Side-chain choices in a nanobody against SpoIIID

The target is SpoIIID, a transcriptional regulator of bacterial sporulation. Its site is mostly helical, with hydrophobic side chains lying among glutamates and basic residues.

Target sequence: MKGIVEERAIKLGEYIVENKYTVRKAAAKFGISKSTVHKDVTDRLKTINPWLYREVGRVLEQNKQERHMRGGEATRQKYMHIKG

Starting nanobody: QVQLVESGGGSVQAGGSLRLSCVASGDIFSIYGMGWFRQAPGKEREGVAALLAASEITYYADSVKGRFTVSLDNAKNTVYLQMNSLKPEDTALYYCAARRNYPRNKLGPEYYDYWGQGTQVTVSA

Folding the sequences together gives this model.
């Protein structure tokens, strides 16, 4: 069984991937610090669920690159596709 | 190491409803996603509905959206598929499945590690 911190890391990872959240947005959503989010989805998630860890990494890198291009627009279009 | 047991299948007339259940046991803490799949005779197995075990975010095949609902009861380690407005085309053997990975396509059967034996759903015109 995963502890409370491990469960949080998994939920953070799932929400980041499915909603294309930044670390800042995820921190606000969960009511925790940005450094806690970063530790959860890098250090903790890597050992808990390597597949989810890799997907979170891809989303965070994509978010960083999209900020350099022209903030937000491509992400909004992709976000509408995720809506289930 | 994970066992999945489906129940709730049966015969129903078009327009009717059925609720399938899938009880998970064994090493269930390694499971991060659950799904329902179906296979009609002569066809390939196809994904119907799936959910993420932690966040309970759900996914549906286009053919069942608005008619089927997948849900999780963590206290009972049970996943449900509520099937409403059933059509003859829904006739199939329905499987519960579980995965440890995190694929982009939550409805791809190739990503699921554990499978139940299936429960038959038959919808007559």
């Amino acid at each position: 069984m995963k502890g409370i911190v491990e469960e949080r890391a998994i939920k953070l990872g799932e929400y980041i991937v499915e909603n294309k959240y930044t670390v800042r947005k995820a921190a606000a959503k969960f009511g925790i610090s940005k450094s806690t989010v970063h530790k959860d989805v890098t250090d903790r998630l890597k050992t808990i669920n390597p597949w989810l860890y890799r997907e979170v990494g891809r989303v965070l890198e994509q978010n960083k690159q999209e900020r350099h291009m022209r903030g937000g627009e491509a992400t909004r279009q992709k976000y509408m596709h995720i809506k289930g | 190491q994970v066992q999945l047991v489906e129940s709730g299948g049966g015969s129903v007339q078009a327009g009717g409803s059925l609720r399938l259940s899938c009880v998970a046991s064994g090493d269930i803490f390694s499971i991060y996603g659950m799904g329902w799949f179906r296979q009609a005779p002569g066809k390939e197995r196809e994904g119907v509905a799936a959910l993420l075990a932690a966040s309970e975010i759900t996914y549906y095949a286009d053919s069942v959206k608005g008619r089927f609902t997948v849900s999780l009861d963590n206290a009972k380690n049970t996943v449900y598929l509520q099937m409403n407005s059933l059509k003859p085309e829904d006739t199939a053997l329905y499987y519960c499945a579980a995965r440890r990975n995190y694929p982009r396509n939550k409805l791809g059967p190739e990503y699921y590690d554990y499978w139940g034996q299936g429960t038959q759903v038959t919808v007559s015109a």

Numbering runs sequentially along each chain, without an antibody scheme. All structures here, and all gains, losses and neutral effects, are computed rather than measured. Each variant is built on the best design so far, called the template, and compared with it. Substitutions are always in the binder.

The first variant changes leucine 52 to proline and serine 55 to alanine, both in CDR2. The leucine rests against the target's Glu14 and Glu18, while the serine touches Tyr15 and hydrogen-bonds to Glu14 through backbone and side chain. The predicted interaction loses much of its strength, and no reliable pose emerges. Proline constrains the backbone and alanine lacks a hydroxyl, so either could be responsible.

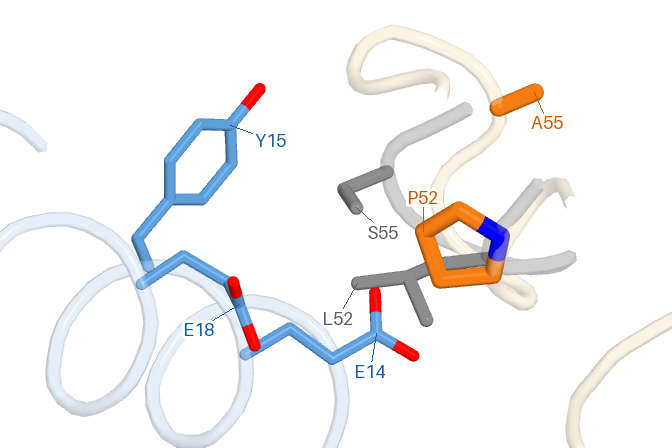
Leucine 52 to proline and serine 55 to alanine, overlaid on the template's pose near target Glu14, Tyr15 and Glu18, with old side chains gray, new ones orange and target residues blue. Here and below, any dashes link polar atoms that lie close in one sampled model; some don't hold up in repeat predictions, and the text doesn't count them.

Next comes alanine 54 to valine in CDR2, where the alanine only grazes the target's Glu7, Ile10, Lys11 and Glu14. Predicted affinity stays about level, and the template is unchanged. Valine settles against Ile10 and Lys11, but this contact apparently adds little.

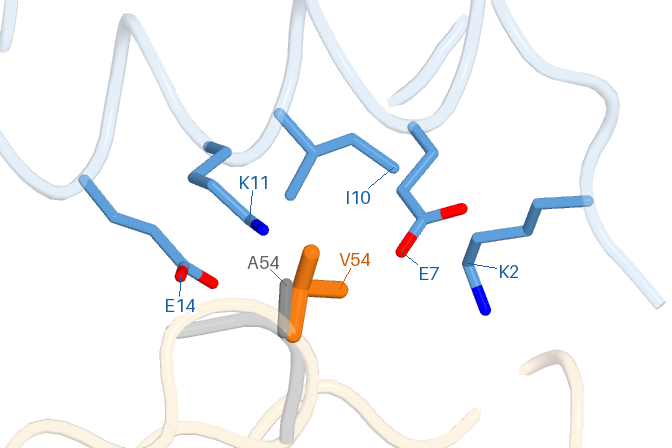
Alanine 54 to valine, with target Glu7, Ile10, Lys11 and Glu14.

The same lightly touching residue is then changed from alanine 54 to tyrosine. This substitution is predicted to enhance affinity and enters the template. The ring lies against the target's Lys2, Glu7 and Ile10, although the backbone of binder Phe29 loses its hydrogen bond to Lys2. A broad aromatic side chain probably covers surface that smaller ones cannot reach.

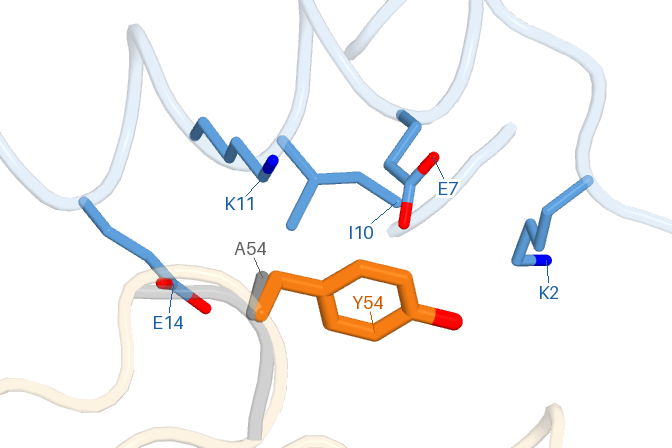
Alanine 54 to tyrosine, with target Lys2, Glu7 and Ile10.

Serine 55 to arginine replaces the residue that hydrogen-bonds to the target's Glu14 and touches Tyr15. In the model it strongly disfavors binding, leaving no dependable pose. A positive charge might seem suited to a glutamate, but arginine may be too long for a spot where even the backbone meets the target.

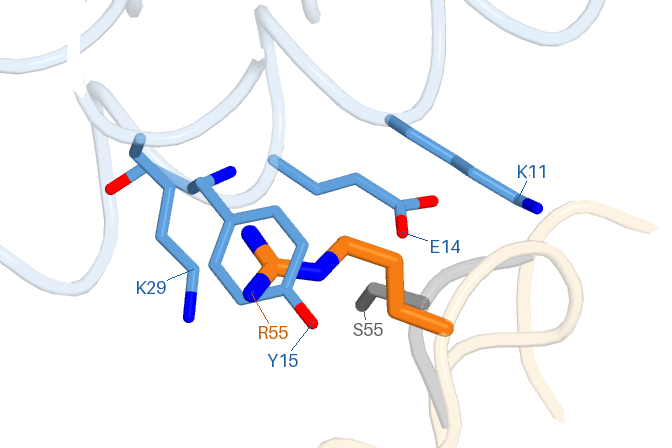
Serine 55 to arginine, overlaid on the template's pose near target Lys11, Glu14 and Tyr15.

In CDR3, tyrosine 102 to lysine alters a residue that lies against the target's Glu14, Val17, Trp51, Leu52 and Glu55 and hydrogen-bonds to Glu18. The computed interaction is far weaker, and the binder cannot be placed with confidence. Despite the nearby acids, a flexible charged chain is probably a poor substitute for a ring on this partly hydrophobic patch.

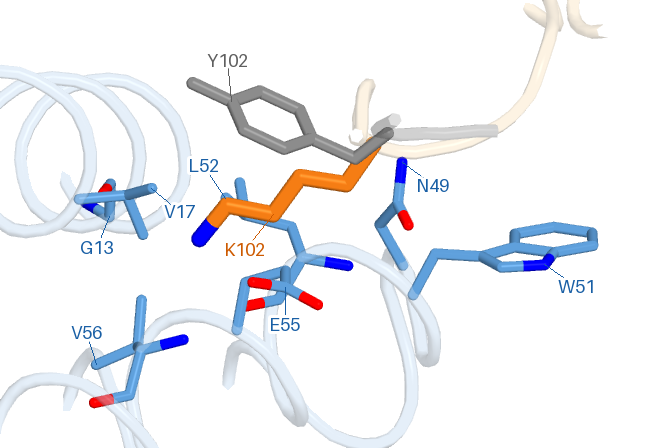
Tyrosine 102 to lysine, overlaid on the template's pose near target Val17, Trp51, Leu52 and Glu55.

Tyrosine 59 to proline affects a CDR2 residue that both touches and hydrogen-bonds to the target's Glu18. Predicted affinity declines steeply, and the pose becomes uncertain. Proline removes the aromatic ring and the backbone amide hydrogen, so it may cost local structure as well as contact.

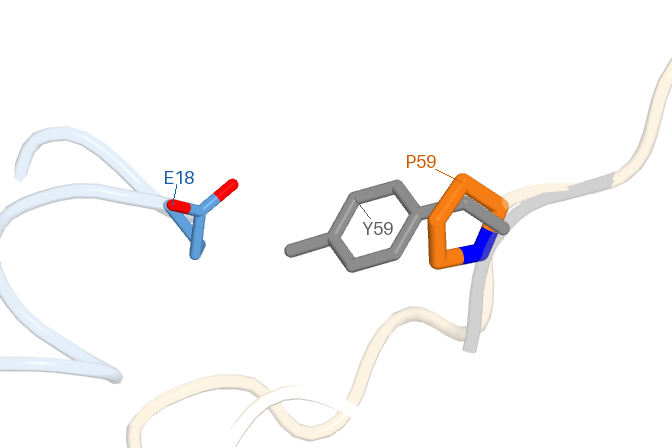
Tyrosine 59 to proline, overlaid on the template's pose near target Glu18.

Tyrosine 59 to phenylalanine removes only the hydroxyl from that partner of the target's Glu18. The model rates it affinity-enhancing, and it is carried forward. The ring still rests on Glu18, so the hydrogen bond appears dispensable. The contacts do not explain why losing it helps.

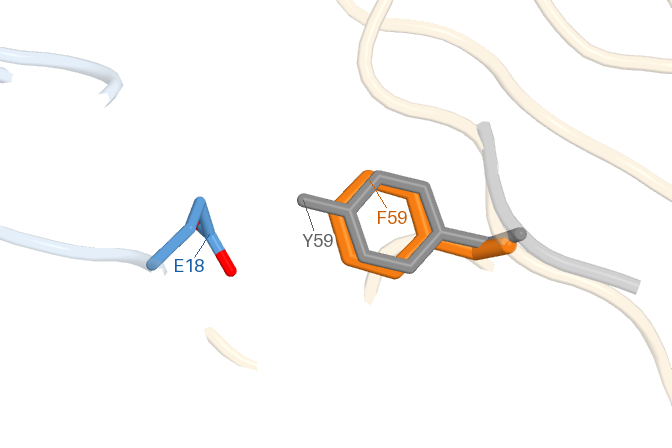
Tyrosine 59 to phenylalanine, with target Glu18.

Another variant pairs phenylalanine 29 to aspartate in CDR1 with serine 55 to threonine. In the current template the phenylalanine touches the target's Met1, and the serine engages Glu14 and Tyr15. Together the substitutions are predicted to favor binding, and both are kept. Asp29 finds no lasting partner, while Thr55 preserves the serine's hydrogen bonds and packing and also reaches the target's Lys11. Its extra methyl group may help, but neither substitution can be credited alone.

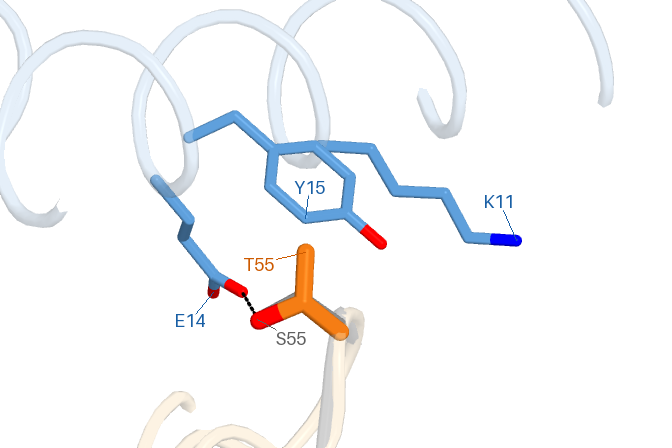
Serine 55 to threonine, with target Lys11, Glu14 and Tyr15.

Leucine 52 to isoleucine reshapes the side chain lying against the target's Glu14 and Glu18. The modelled interaction loses strength, so leucine stays. Isoleucine keeps the Glu14 contact but misses Glu18. Although the two residues are isomers, branching nearer the backbone seems to fit less well.

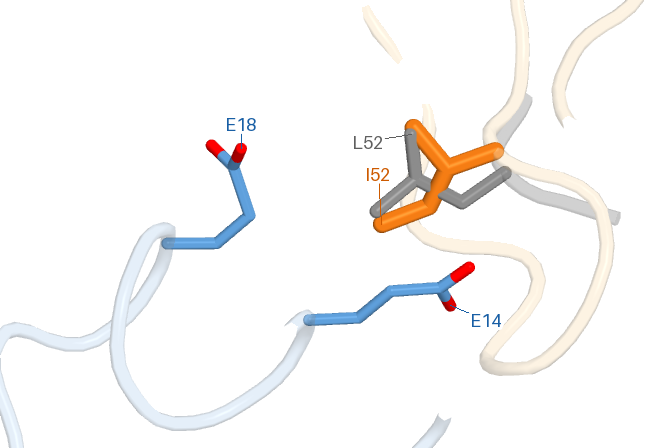
Leucine 52 to isoleucine, with target Glu14 and Glu18.

Tyrosine 102 to isoleucine puts an aliphatic residue in place of the ring that sits on the target's Val17, Trp51 and Leu52 and bonds to Glu18. Predicted affinity falls far below the template's, with no trustworthy pose. Hydrophobicity alone is apparently insufficient, since isoleucine has neither the ring's breadth nor its hydroxyl.

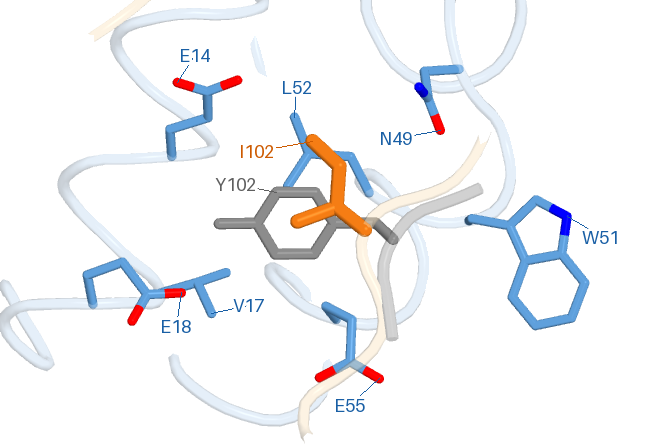
Tyrosine 102 to isoleucine, with target Val17, Glu18, Trp51 and Leu52.

Tyrosine 54 to threonine changes the residue now resting on the target's Glu7 and Ile10. It is predicted to reduce affinity greatly. Threonine touches Ile10 and Lys11, as valine did, and gives up Glu7. This supports the inference that the position benefits from a ring's reach.

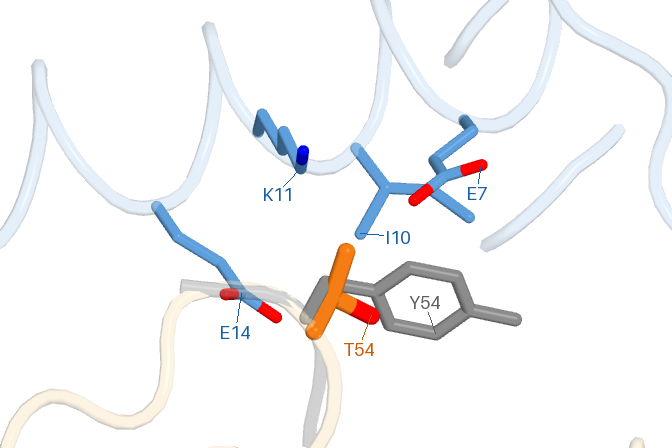
Tyrosine 54 to threonine, with target Glu7, Ile10 and Lys11.

Leucine 52 to proline is now made alone, again replacing the contact with the target's Glu14 and Glu18. It strongly disfavors binding in the model. Proline touches only Glu14. Elsewhere, the backbone of binder Asp29 gains a hydrogen bond to the target's Lys2, and binder Tyr102 packs against Glu18, but these do not compensate. The proline may therefore have been enough to account for the first variant's result.

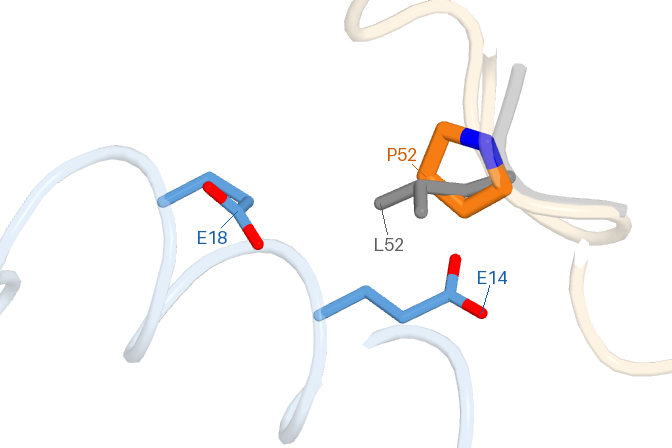
Leucine 52 to proline, with target Glu14 and Glu18.

Leucine 52 to valine is combined with lysine 106 to arginine in CDR3. The leucine spans the target's Glu14 and Glu18, and the lysine forms a salt bridge with Glu18. The predicted interaction weakens greatly, and no clear pose is found. Valine is shorter and branches like isoleucine, while arginine keeps the charge in a bulkier form. Their effects cannot be separated.

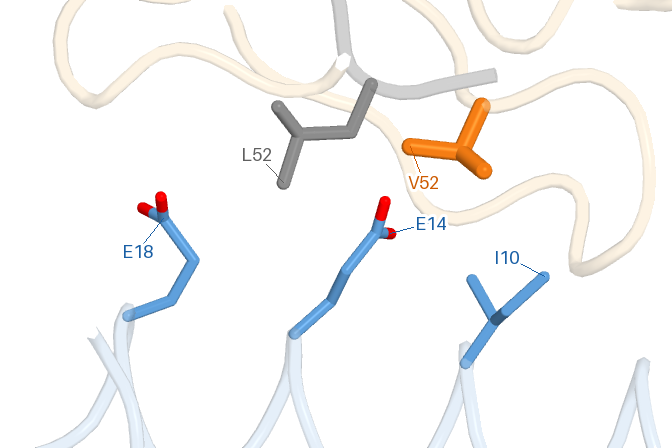
Leucine 52 to valine, with target Ile10, Glu14 and Glu18.

Tyrosine 102 to valine shrinks the side chain that stretches across the target from Glu14 and Glu18 to Trp51 and Glu55. Computed affinity shows a large decline. Only the contact with the target's Leu52 survives, suggesting that valine is too small to cover the patch.

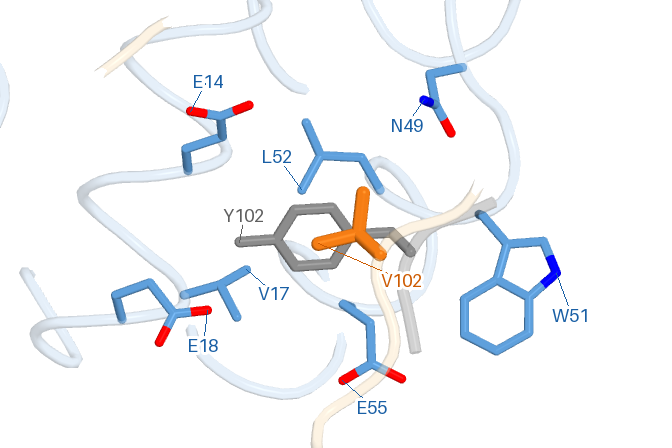
Tyrosine 102 to valine, with target Val17, Glu18, Trp51 and Leu52.

Lysine 106 to asparagine makes the salt-bridge partner of the target's Glu18 shorter and neutral. The model finds it strongly affinity-reducing. Asparagine scarcely reaches Glu18, and binder Arg104 stops packing against the target's Glu55. Lysine's length and charge probably both contribute.

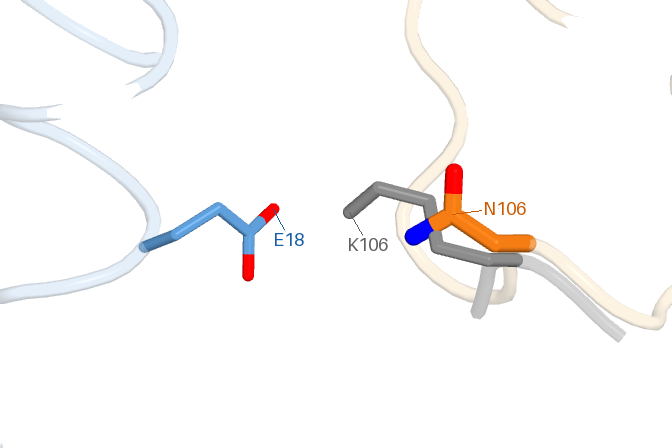
Lysine 106 to asparagine, with target Glu18.

Leucine 52 to arginine introduces a positive charge where leucine meets the target's Glu14 and Glu18. It is predicted to disfavor binding heavily, and the pose is no longer well defined. As with the other replacements here, fit seems decisive: leucine can lie against the glutamates' carbon chains, whereas arginine may crowd them.

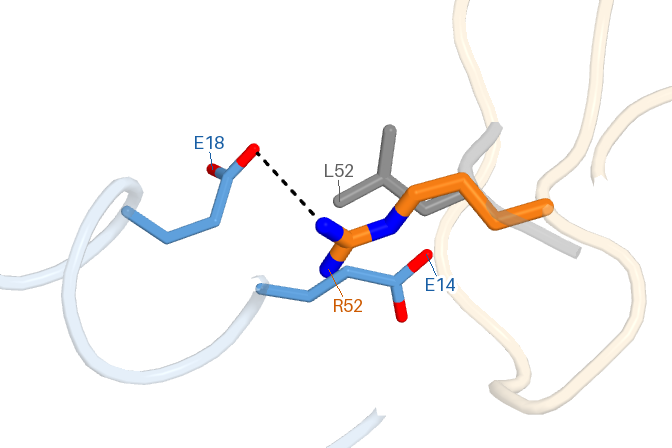
Leucine 52 to arginine, with target Glu14 and Glu18.

The best design overall carries phenylalanine 29 to aspartate, alanine 54 to tyrosine, serine 55 to threonine and tyrosine 59 to phenylalanine. It is predicted to bind far better than the starting nanobody, through a confidently modelled interface.

Final nanobody: QVQLVESGGGSVQAGGSLRLSCVASGDIDSIYGMGWFRQAPGKEREGVAALLAYTEITFYADSVKGRFTVSLDNAKNTVYLQMNSLKPEDTALYYCAARRNYPRNKLGPEYYDYWGQGTQVTVSA

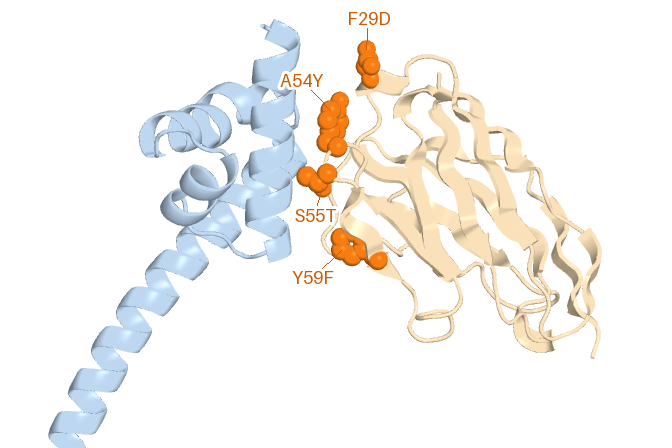
The final complex, with the target pale blue, the binder pale orange and the side chains that differ from the start as orange spheres.

The predictions favor a binder that gathers CDR2 and CDR3 around the target's Glu14 and Glu18. Position 102 prefers tyrosine, which covers the target's Val17, Trp51 and Leu52 while hydrogen-bonding to Glu18. Position 52 prefers leucine across the glutamates, and position 106 a lysine reaching Glu18. Aromatic rings suit position 54, against the target's Glu7 and Ile10, and position 59, where no hydroxyl is needed. At 55, a small hydroxyl-bearing residue fits beside the target's Glu14, with threonine favored in combination with binder Asp29. Binder Tyr32, Ile57, Asn101 and Arg104 complete the interface but are untested.

The predictions argue against proline at 52 or 59, reshaping the leucine at 52, small side chains in place of the rings at 54 and 102, and a short neutral residue at 106. They also discourage adding positive charge at 52, 55 or 102 merely because glutamates are close. On this surface, shape appears to matter at least as much as charge.